The target is a member of the acidic leucine-rich nuclear phosphoprotein 32 family.

Target sequence: MDMKKRIGLELRNRSPAEVAELVVDNSRSVDGEVEGLTDEFSELEFLSMINVGLSSLVKMPSLPKLCRLELSDNNLSGSLETLSEKCPNLTYLNLSGNKIRELSNVEALQSLKGLQSLDLFNCEITSLEDYRDSVFELLPQVTYLDGFDQEDNEAPDSEAGDDGAC

Starting binder: NADDEADEALLAFLTPLIQMLLKQFRFLRDNPGVPGAAELRSIVRERIRAARRVHHPVQKRHQERKKERKKKKKNQ

This is the structural model for those sequences.
């Protein structure tokens, strides 16, 4: 199903401004861009676009209350600076299974000062010999990388996966 | 060596296992009408955490061995 159509169905009888959570996983982006989201989603706190064929975030609208974003299993490698500009209050970002290959790809996330949890599981960047230390050095605001902190303590349930709340 | 090959094989098994469990967790999250979905979601989540608890130290050990081999070659 087309992502834009799927968003329309998930709205039901609500306006975009009434929606705090939106899940459109396994829908399809036509051009690899975000489609069907507008600045009208002003109250959105949780967005999941897993496996939708994204290759770019350039068309992401301003989502000022968005704190948790699931982008797993897409084709993303760049345009992460868009998140700093459009989703400045992110605390949790899941990029697992994307085309993130090197530290320069996540450098833009430095501007997300509230980013506490980052997941890069099954991305090529995890094959770097000093991967964990390098990411924590680059992104000192991040407490949990791939579910574990710098001391190898597991993230609590409130910070792990889809169960966390803003 | 044999330790590196064992770790590589374990990581090659655990990565797709964790991905499959994540898909199961997301399905249960998105389909609350499935009988016992909340209980099943909790079980699957614990399986993900258990698999990550094995994956995490194996990945770190594997990367440390690669770092030590690179250091030895540089010193030769």
């Amino acid at each position: 199903m087309d992502m834009k159509k799927r968003i329309g169905l998930e709205l039901r009888n609500r306006s975009p401004a009434e929606v705090a959570e939106l899940v459109v996983d396994n829908s399809r982006s036509v051009d690899g861009e975000v489609e069907g989201l507008t600045d009208e989603f002003s109250e959105l706190e949780f967005l999941s676009m897993i496996n939708v064929g994204l290759s770019s975030l350039v068309k992401m609208p301003s989502l000022p209350k968005l704190c948790r974003l699931e982008l797993s299993d897409n084709n993303l490698s760049g345009s992460l600076e868009t998140l700093s500009e459009k989703c400045p209050n992110l605390t949790y970002l899941n990029l697992s299974g994307n085309k993130i290959r090197e530290l320069s790809n996540v450098e833009a996330l430095q501007s997300l000062k509230g980013l506490q949890s980052l997941d890069l599981f099954n991305c090529e960047i995890t094959s770097l010999e000093d991967y964990r230390d390098s990411v924590f050095e680059l992104l000192p605001q991040v407490t949990y990388l791939d579910g574990f902190d710098q001391e190898d303590n597991e993230a609590p349930d409130s910070e792990a996966g889809d169960d966390g709340a803003c | 060596n044999a330790d590196d090959e064992a770790d590589e094989a374990l990581l090659a098994f655990l990565t797709p296992l964790i991905q499959m469990l994540l898909k199961q967790f997301r399905f249960l999250r998105d389909n609350p009408g499935v009988p016992g979905a909340a209980e099943l979601r909790s079980i699957v989540r614990e399986r993900i955490r258990a698999a990550r608890r094995v994956h995490h130290p194996v990945q770190k050990r594997h990367q440390e061995r690669k770092k030590e081999r690179k250091k030895k070659k540089k010193n030769q």

None of these binders has been made or tested, so every structure and binding effect is a prediction.

Q: How does the binder variant Asp30→Val + Gln63→Pro bind compared with the reference, the best design so far, which here is the starting binder?

A: It is predicted to bind far more weakly. In the reference, Asp30 in the binder's first helix sits near the like-charged target Asp25, and Gln63 in the second helix hydrogen-bonds to the backbone of target Thr126. The variant cannot be placed reliably on the target. Proline lacks the backbone NH that a helix needs, making it a plausible culprit, though the valine may contribute. Neither swap is kept.

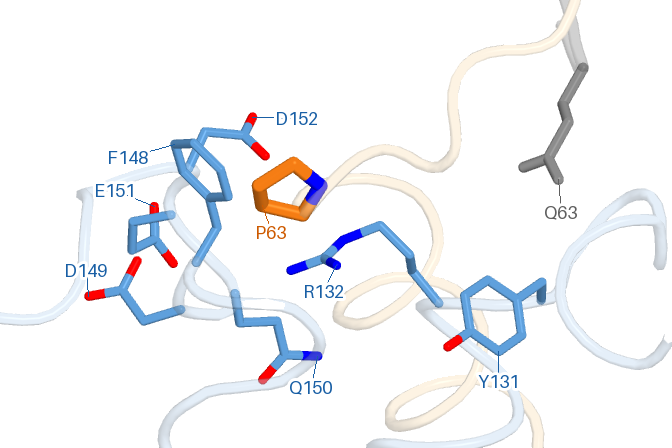
Gln63→Pro, overlaid on the earlier pose near target Tyr131, Arg132, Phe148 and Asp152, with the old side chain gray, the new one orange and target residues blue. These views use one predicted model apiece and draw its polar contacts as dashes; the text counts only contacts that most of the models share.

Q: Is Asp30→Tyr + His55→Tyr an upgrade?

A: No, the prediction makes it more of a sidegrade. Tyr30 removes the like-charge pairing and rests against Val23 in a target strand. In the second helix, Tyr55 lies against target Phe121 as the histidine did, one ring standing in for another. The extra nonpolar contact brings no evident net benefit, and the reference stays.

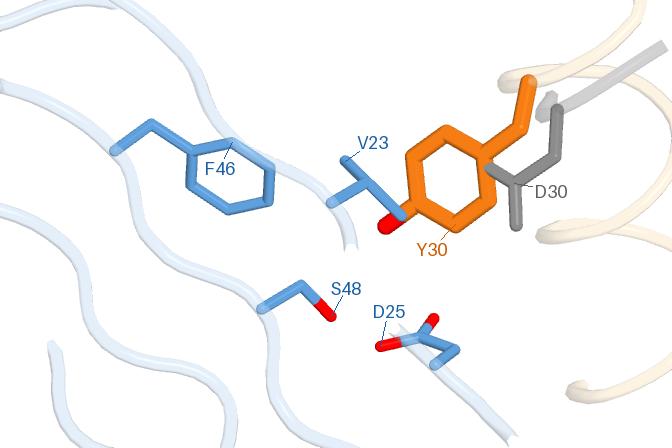
Asp30→Tyr beside target Val23, Asp25, Phe46 and Ser48.

Q: Does Asp30→Asn do anything to binding at all?

A: Yes, it greatly weakens predicted binding. Asparagine keeps aspartate's shape without its charge, but Asn30 finds no lasting partner and the binder shifts. Binder Arg29 loses its salt bridge to target Asp25, while binder Thr15 and Lys60 slip off target Asn122 and Arg132, respectively. Removing a repulsion would ordinarily help, so the local chemistry does not explain this result. The reference is unchanged.

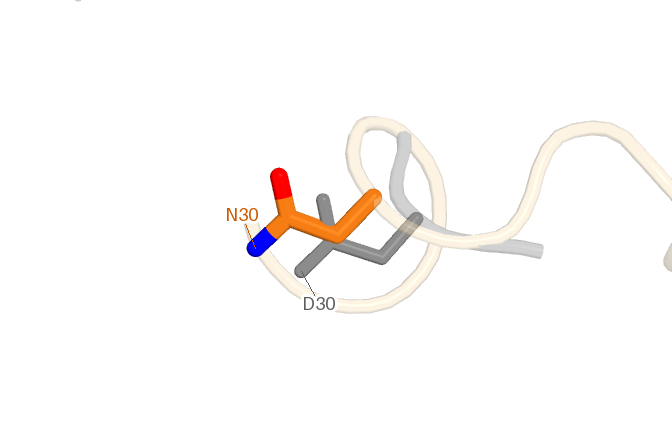
Asp30→Asn, with the old binder overlaid on the new pose and no target residue near enough to draw.

Q: Can Asp30→Asn + Gln59→Tyr out-bind the reference?

A: Yes, it is predicted to. Gln59, in the second helix, only grazed target Thr126. Tyr59 hydrogen-bonds to that residue's backbone and nestles against Thr126, Tyr131 and Arg132, a patch suited to a broad ring with a polar tip. Asn30 just brushes target Val23, Asp25 and Asn26. Elsewhere, binder Arg29 gains a hydrogen bond to target Ser48, and binder Lys60 comes away from target Arg132.

Since Asn30 alone did poorly, the tyrosine appears to make the difference, perhaps by anchoring the pose. Both swaps enter the reference.

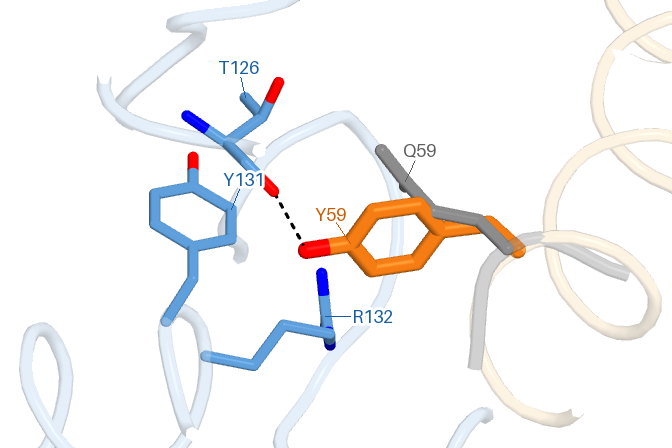
Gln59→Tyr with target Thr126, Tyr131 and Arg132.

Q: How does Leu22→Thr + Phe25→Tyr fare against the target compared with the reference?

A: It fares better in the prediction. Both positions are in the first helix, and neither leucine nor threonine at 22 holds a contact with the target. Phe25 only skimmed Asp162 in the target's acidic tail, whereas Tyr25 lies against it and offers a hydrogen bond through its added hydroxyl. Binder Arg49 now also meets target Asp157, Lys60 returns to target Arg132, and Arg52 moves from target Phe148 to Phe121.

The hydroxyl is a tempting explanation, but the swaps are not tested separately. Both are carried forward.

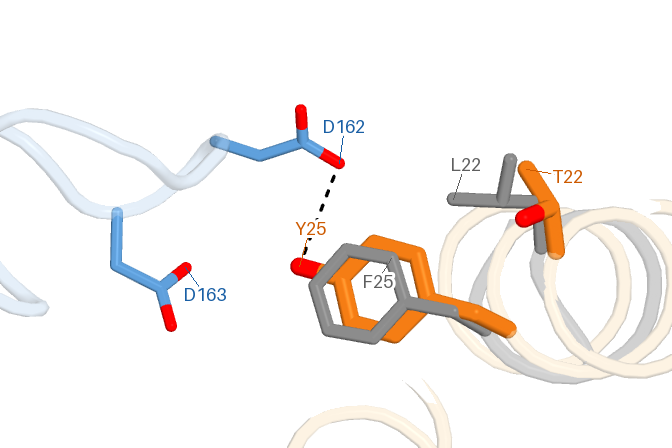
Leu22→Thr + Phe25→Tyr, shown with target Asp162 and Asp163.

Q: How does the Arg29→Asn + Arg52→Asn variant bind compared with the reference?

A: Its predicted binding is much weaker. From the first helix, Arg29 formed salt bridges with target Asp25 and Glu70 and a hydrogen bond with Ser48. From the second, Arg52 paired with target Asp119, lay against Phe121 and hydrogen-bonded to the backbone of Asp146.

Short, neutral asparagines replace little of this: Asn29 skims target Asp162, and Asn52 touches target Phe148. The binder shifts, and its Arg26 loses a salt bridge to target Asp73. Lost reach and charge probably both matter, though the damage cannot be divided between the positions. The arginines stay.

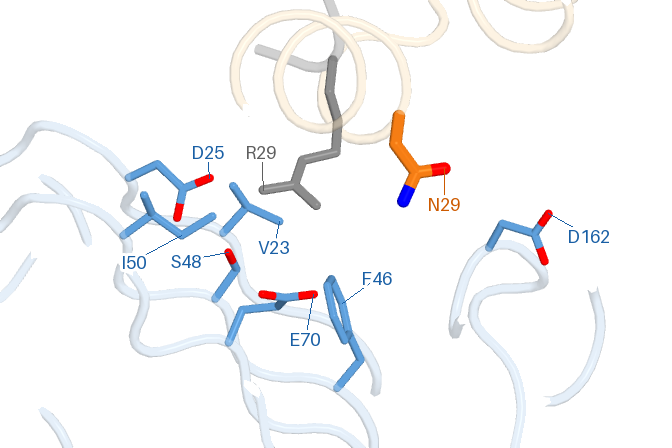
Arg29→Asn, with target residues including Asp25, Ser48, Glu70 and Asp162.

Q: Is Thr15→Ile + Tyr25→Leu an upgrade?

A: No, it is a predicted sidegrade. In the first helix, Thr15 rested on target Phe121, while Ile15 only brushes Phe121 and Asn122. Leu25 gives up the tyrosine's hold on target Asp162. Other contacts reshuffle: binder Arg26 and Asn30 gain hydrogen bonds to target Asn26 and Arg6, while binder Arg29 and Arg49 lose salt bridges to target Glu70 and Asp157. The Tyr25 hydrogen bond therefore seems dispensable, or else compensated here. Neither swap is adopted.

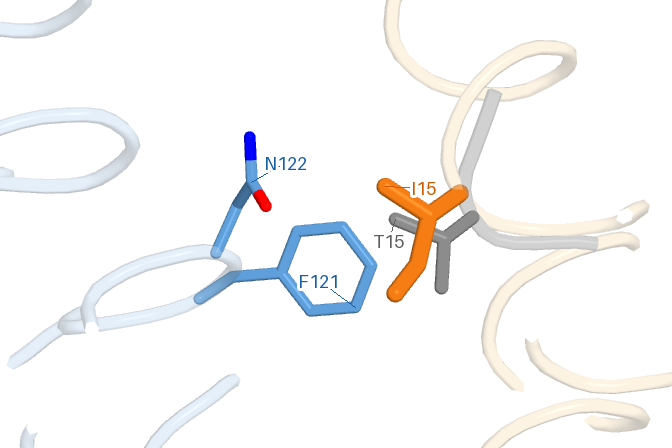
Thr15→Ile next to target Phe121 and Asn122.

Q: Does Arg26→Val do anything to binding at all?

A: Yes, it strengthens the modelled binding. Arg26, in the first helix, lay against target Ile50 and formed a salt bridge with Asp73. Val26 gives up that bridge but fits against both Ile50 and Asp25 of the target. A helical turn away, binder Asn30 now settles against target Asp25 and hydrogen-bonds to it and to Arg6, although binder Arg49 loses its bridge to target Asp157.

A compact nonpolar side chain suits the isoleucine and may let this end of the helix seat more snugly. Even on an acidic target, a salt bridge can be worth trading for fit. Val26 joins the reference.

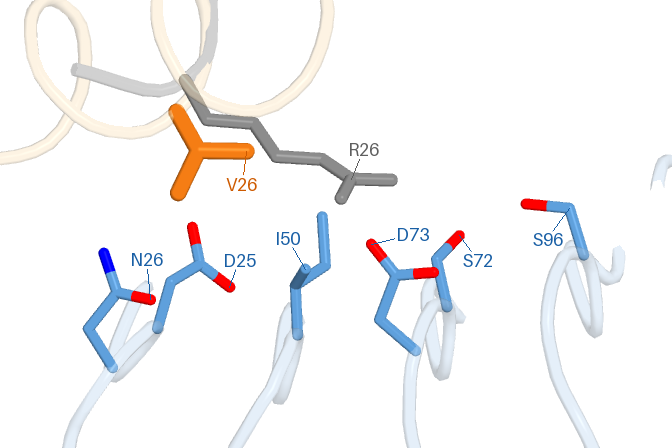
Arg26→Val among target residues including Asp25, Asn26, Ile50 and Asp73.

Q: Can Leu40→Arg + Arg45→Tyr out-bind the reference?

A: No, the prediction is roughly a tie. Both sites are in the second helix, and position 40 has no stable target contact before or after. Tyr45 lies along target Asp157 and Glu159 as the arginine did, replacing the salt bridge to Asp157 with hydrogen bonds to Asp157 and Ser158. Nearby, binder Arg41 picks up a salt bridge to target Glu159. One set of polar contacts seems to substitute for another, and the reference stands.

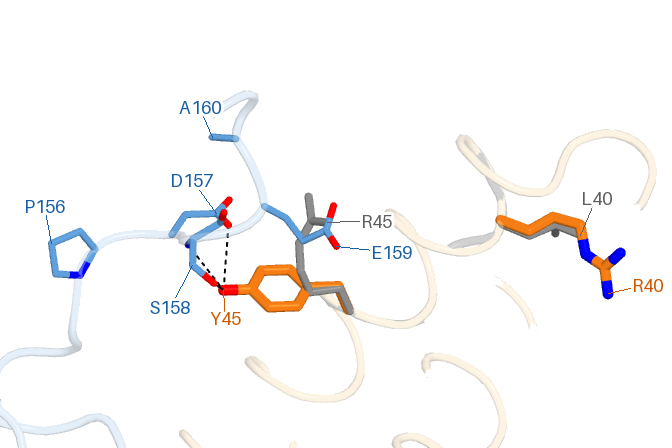
Leu40→Arg + Arg45→Tyr, shown with the target stretch from Pro156 to Ala160.

Q: How does Arg52→Val + His55→Trp fare compared with the reference?

A: It is predicted to fare far worse. Val52 touches target Phe148 but loses the arginine's salt bridge to Asp119 and its contact with Phe121. Trp55 stays against Phe121, like the histidine. Binder Arg49 also loses contacts along target Glu154, Ala155 and Asp157, and new links from binder Tyr25 and Arg45 to the acidic tail do not make up for the losses.

Tyrosine was tolerated at 55 in an earlier pair, so suspicion falls on losing Arg52, though tryptophan's bulk could also hurt. Both swaps are dropped.

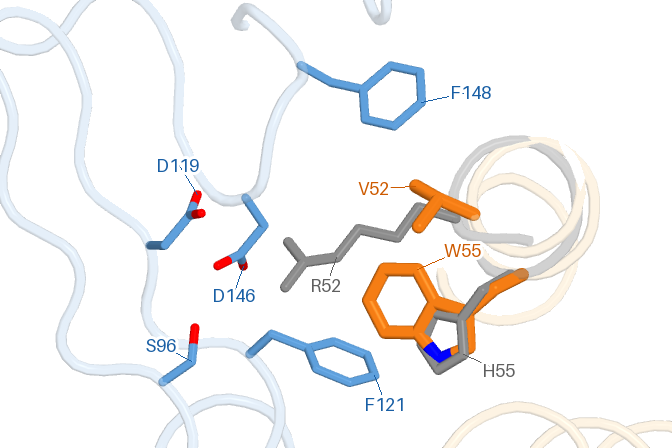
Arg52→Val + His55→Trp, with target residues including Asp119, Phe121, Asp146 and Phe148.

Q: How does the Arg49→Asp + Arg52→Tyr variant bind compared with the reference?

A: It is expected to bind far more weakly. Arg49, in the second helix, lay along target Glu154 and Asp157, forming a salt bridge with Glu154 and a hydrogen bond to the Ala155 backbone. Asp49 instead puts a negative charge beside those acids. Tyr52 preserves the contact with target Phe121 but cannot form a salt bridge with Asp119. Binder Tyr25 and Arg29 do gain contacts with target Asp162, but repulsion at 49 or the missing bridge at 52 could each outweigh them. The reference is retained.

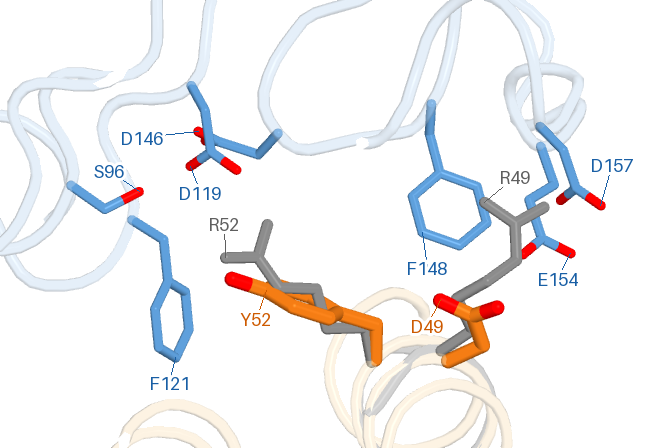
Arg49→Asp + Arg52→Tyr, with target residues including Asp119, Phe121, Glu154 and Asp157.

Q: Is Arg49→Asn an upgrade?

A: No, it comes out as a sidegrade in the prediction. Asn49 gives up the salt bridge and backbone hydrogen bond, and only grazes target Glu154 and Asp157. Arg49 thus looks less important than its contacts suggest. The previous variant probably suffered from the added negative charge, the loss of Arg52 or both. Arg49 remains in the reference.

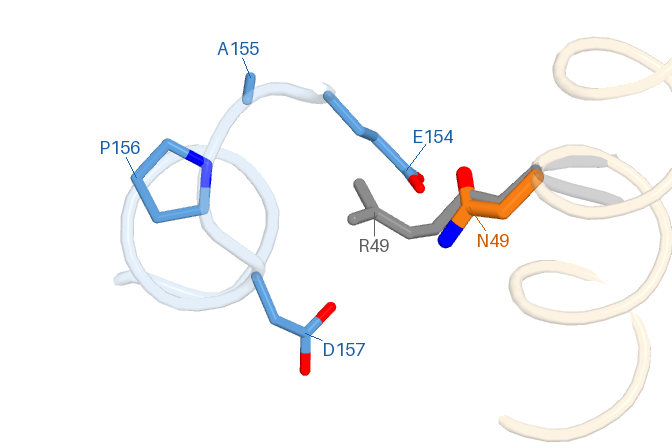
Arg49→Asn beside target Glu154, Ala155, Pro156 and Asp157.

Q: Does Ile18→Val do anything to binding at all?

A: Not really, its computed effect is neutral. Valine is one carbon smaller, yet still reaches target Phe121 from the first helix, which likely explains the tolerance. Binder Lys60 loses touch with target Arg132 at no apparent cost. Ile18 stays.

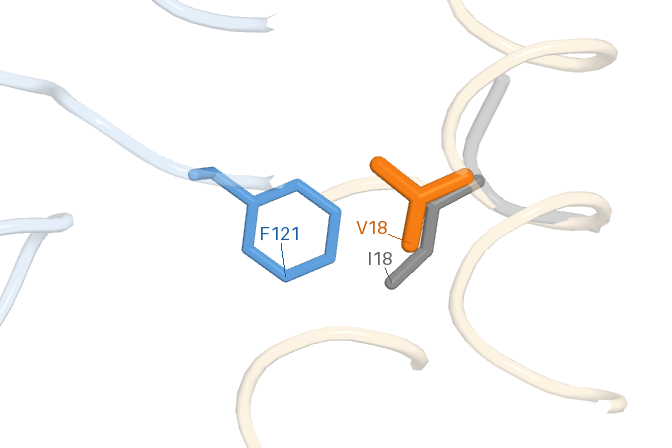
Ile18→Val with target Phe121.

Q: Can Lys60→Leu + Lys70→Asp out-bind the reference?

A: No, the two are predicted to be about level. Late in the second helix, Lys60 lay against target Arg132 and formed a salt bridge with Asp152, whereas Leu60 scarcely reaches either. Lys70 paired with target Glu129, and Asp70 turns that attraction into a like-charge encounter. Binder Tyr59 also loses contact with target Tyr131. The contacts suggest a penalty that does not appear, perhaps because water screens these charges. The lysines are retained.

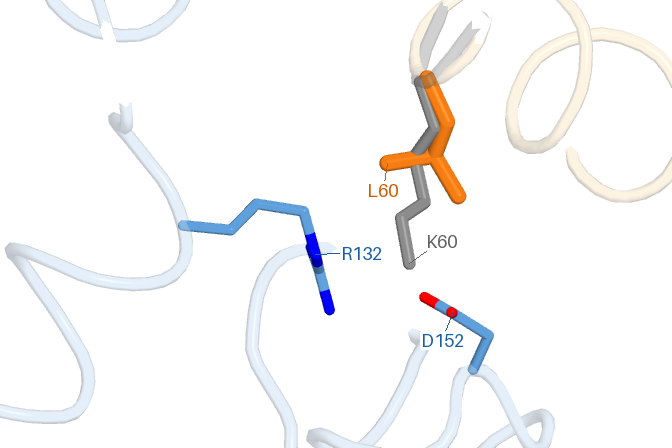
Lys60→Leu near target Arg132 and Asp152.

Q: How does Arg45→Leu + Arg49→Lys fare compared with the reference?

A: It fares about equally in the prediction. Leu45 leaves target Asp157 and Glu159 and touches Gly161. Lys49 lets go of target Glu154 and Ala155 but takes over the salt bridge to Asp157, while binder Tyr25 gains a hydrogen bond to target Asp162. This acidic stretch is probably flexible enough to accommodate different partners. The reference does not change.

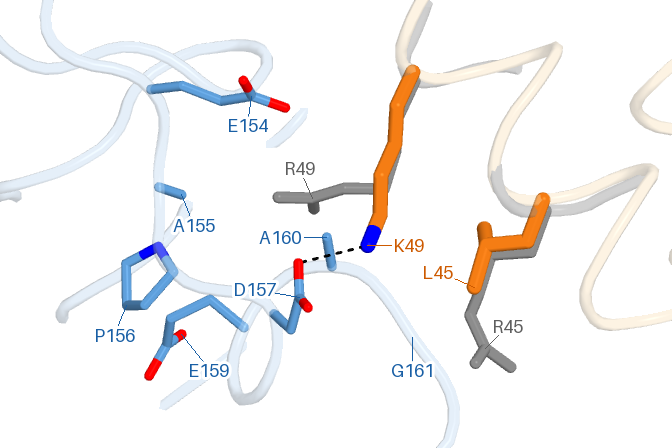
Arg45→Leu + Arg49→Lys along the target's tail, including Glu154, Asp157, Glu159 and Gly161.

Q: How does the Arg53→His variant bind compared with the reference?

A: Predicted binding is far weaker. Arg53, in the second helix, lay against target Glu154 and formed a salt bridge with it. Histidine is shorter and mostly uncharged at neutral pH. The binder adopts a different pose, in which His53 merely brushes target Phe121. This lone swap suggests that Arg53 helps fix the binder's orientation, so the arginine is kept.

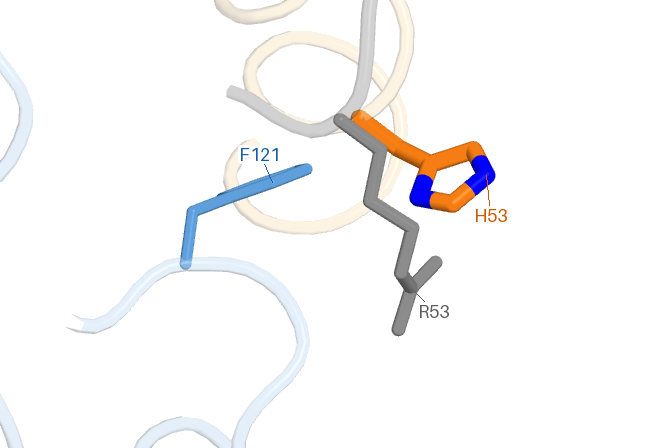
Arg53→His with target Phe121, the old binder overlaid on the new pose.

The best design overall is the Arg26→Val variant, which carries Leu22→Thr + Phe25→Tyr + Arg26→Val + Asp30→Asn + Gln59→Tyr. It is predicted to bind far better than the starting binder, with a confidently modelled interface in which its Tyr25 hydrogen-bonds to target Glu159.

Final binder: NADDEADEALLAFLTPLIQMLTKQYVFLRNNPGVPGAAELRSIVRERIRAARRVHHPVYKRHQERKKERKKKKKNQ

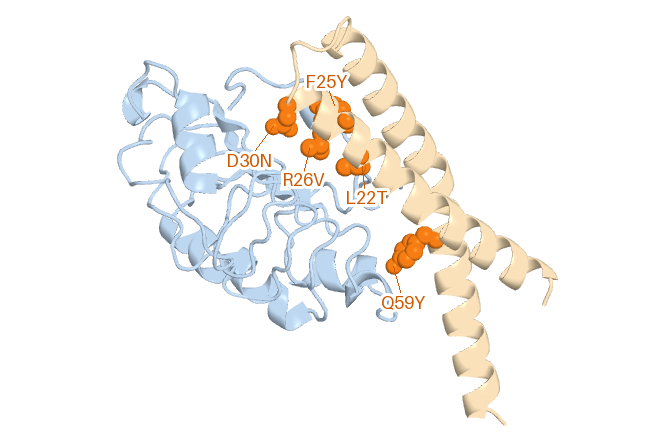
The whole final complex, with the target pale blue, the binder pale orange and side chains that differ from the start as orange spheres.

Against this target, the predictions favor long, positive side chains at a few particular binder positions. Arg53, facing target Glu154, has the most direct support. Arg52, facing target Asp119 and Phe121, is also worth keeping: every variant without it does far worse, though each carries a second swap. Arg29, reaching target Asp25 and Glu70, may matter too, but is never tested alone.

Shape counts alongside charge. The predictions favor tyrosine at binder position 59, against target Thr126, Tyr131 and Arg132, and a compact nonpolar valine at 26, against target Ile50. With those in place, Asn30 hydrogen-bonds to target Arg6 and Asp25, and Tyr25 is favored as a pair with Thr22. Target Phe121 accepts isoleucine or valine at binder position 18 and a histidine or tyrosine ring at 55. Binder positions 45, 49, 60 and 70 appear more forgiving.

The changes to avoid are replacing Arg52 or Arg53 and introducing Asn30 without Tyr59. Proline within the second helix and an acid at position 49 also look risky, although each appears only in a paired swap.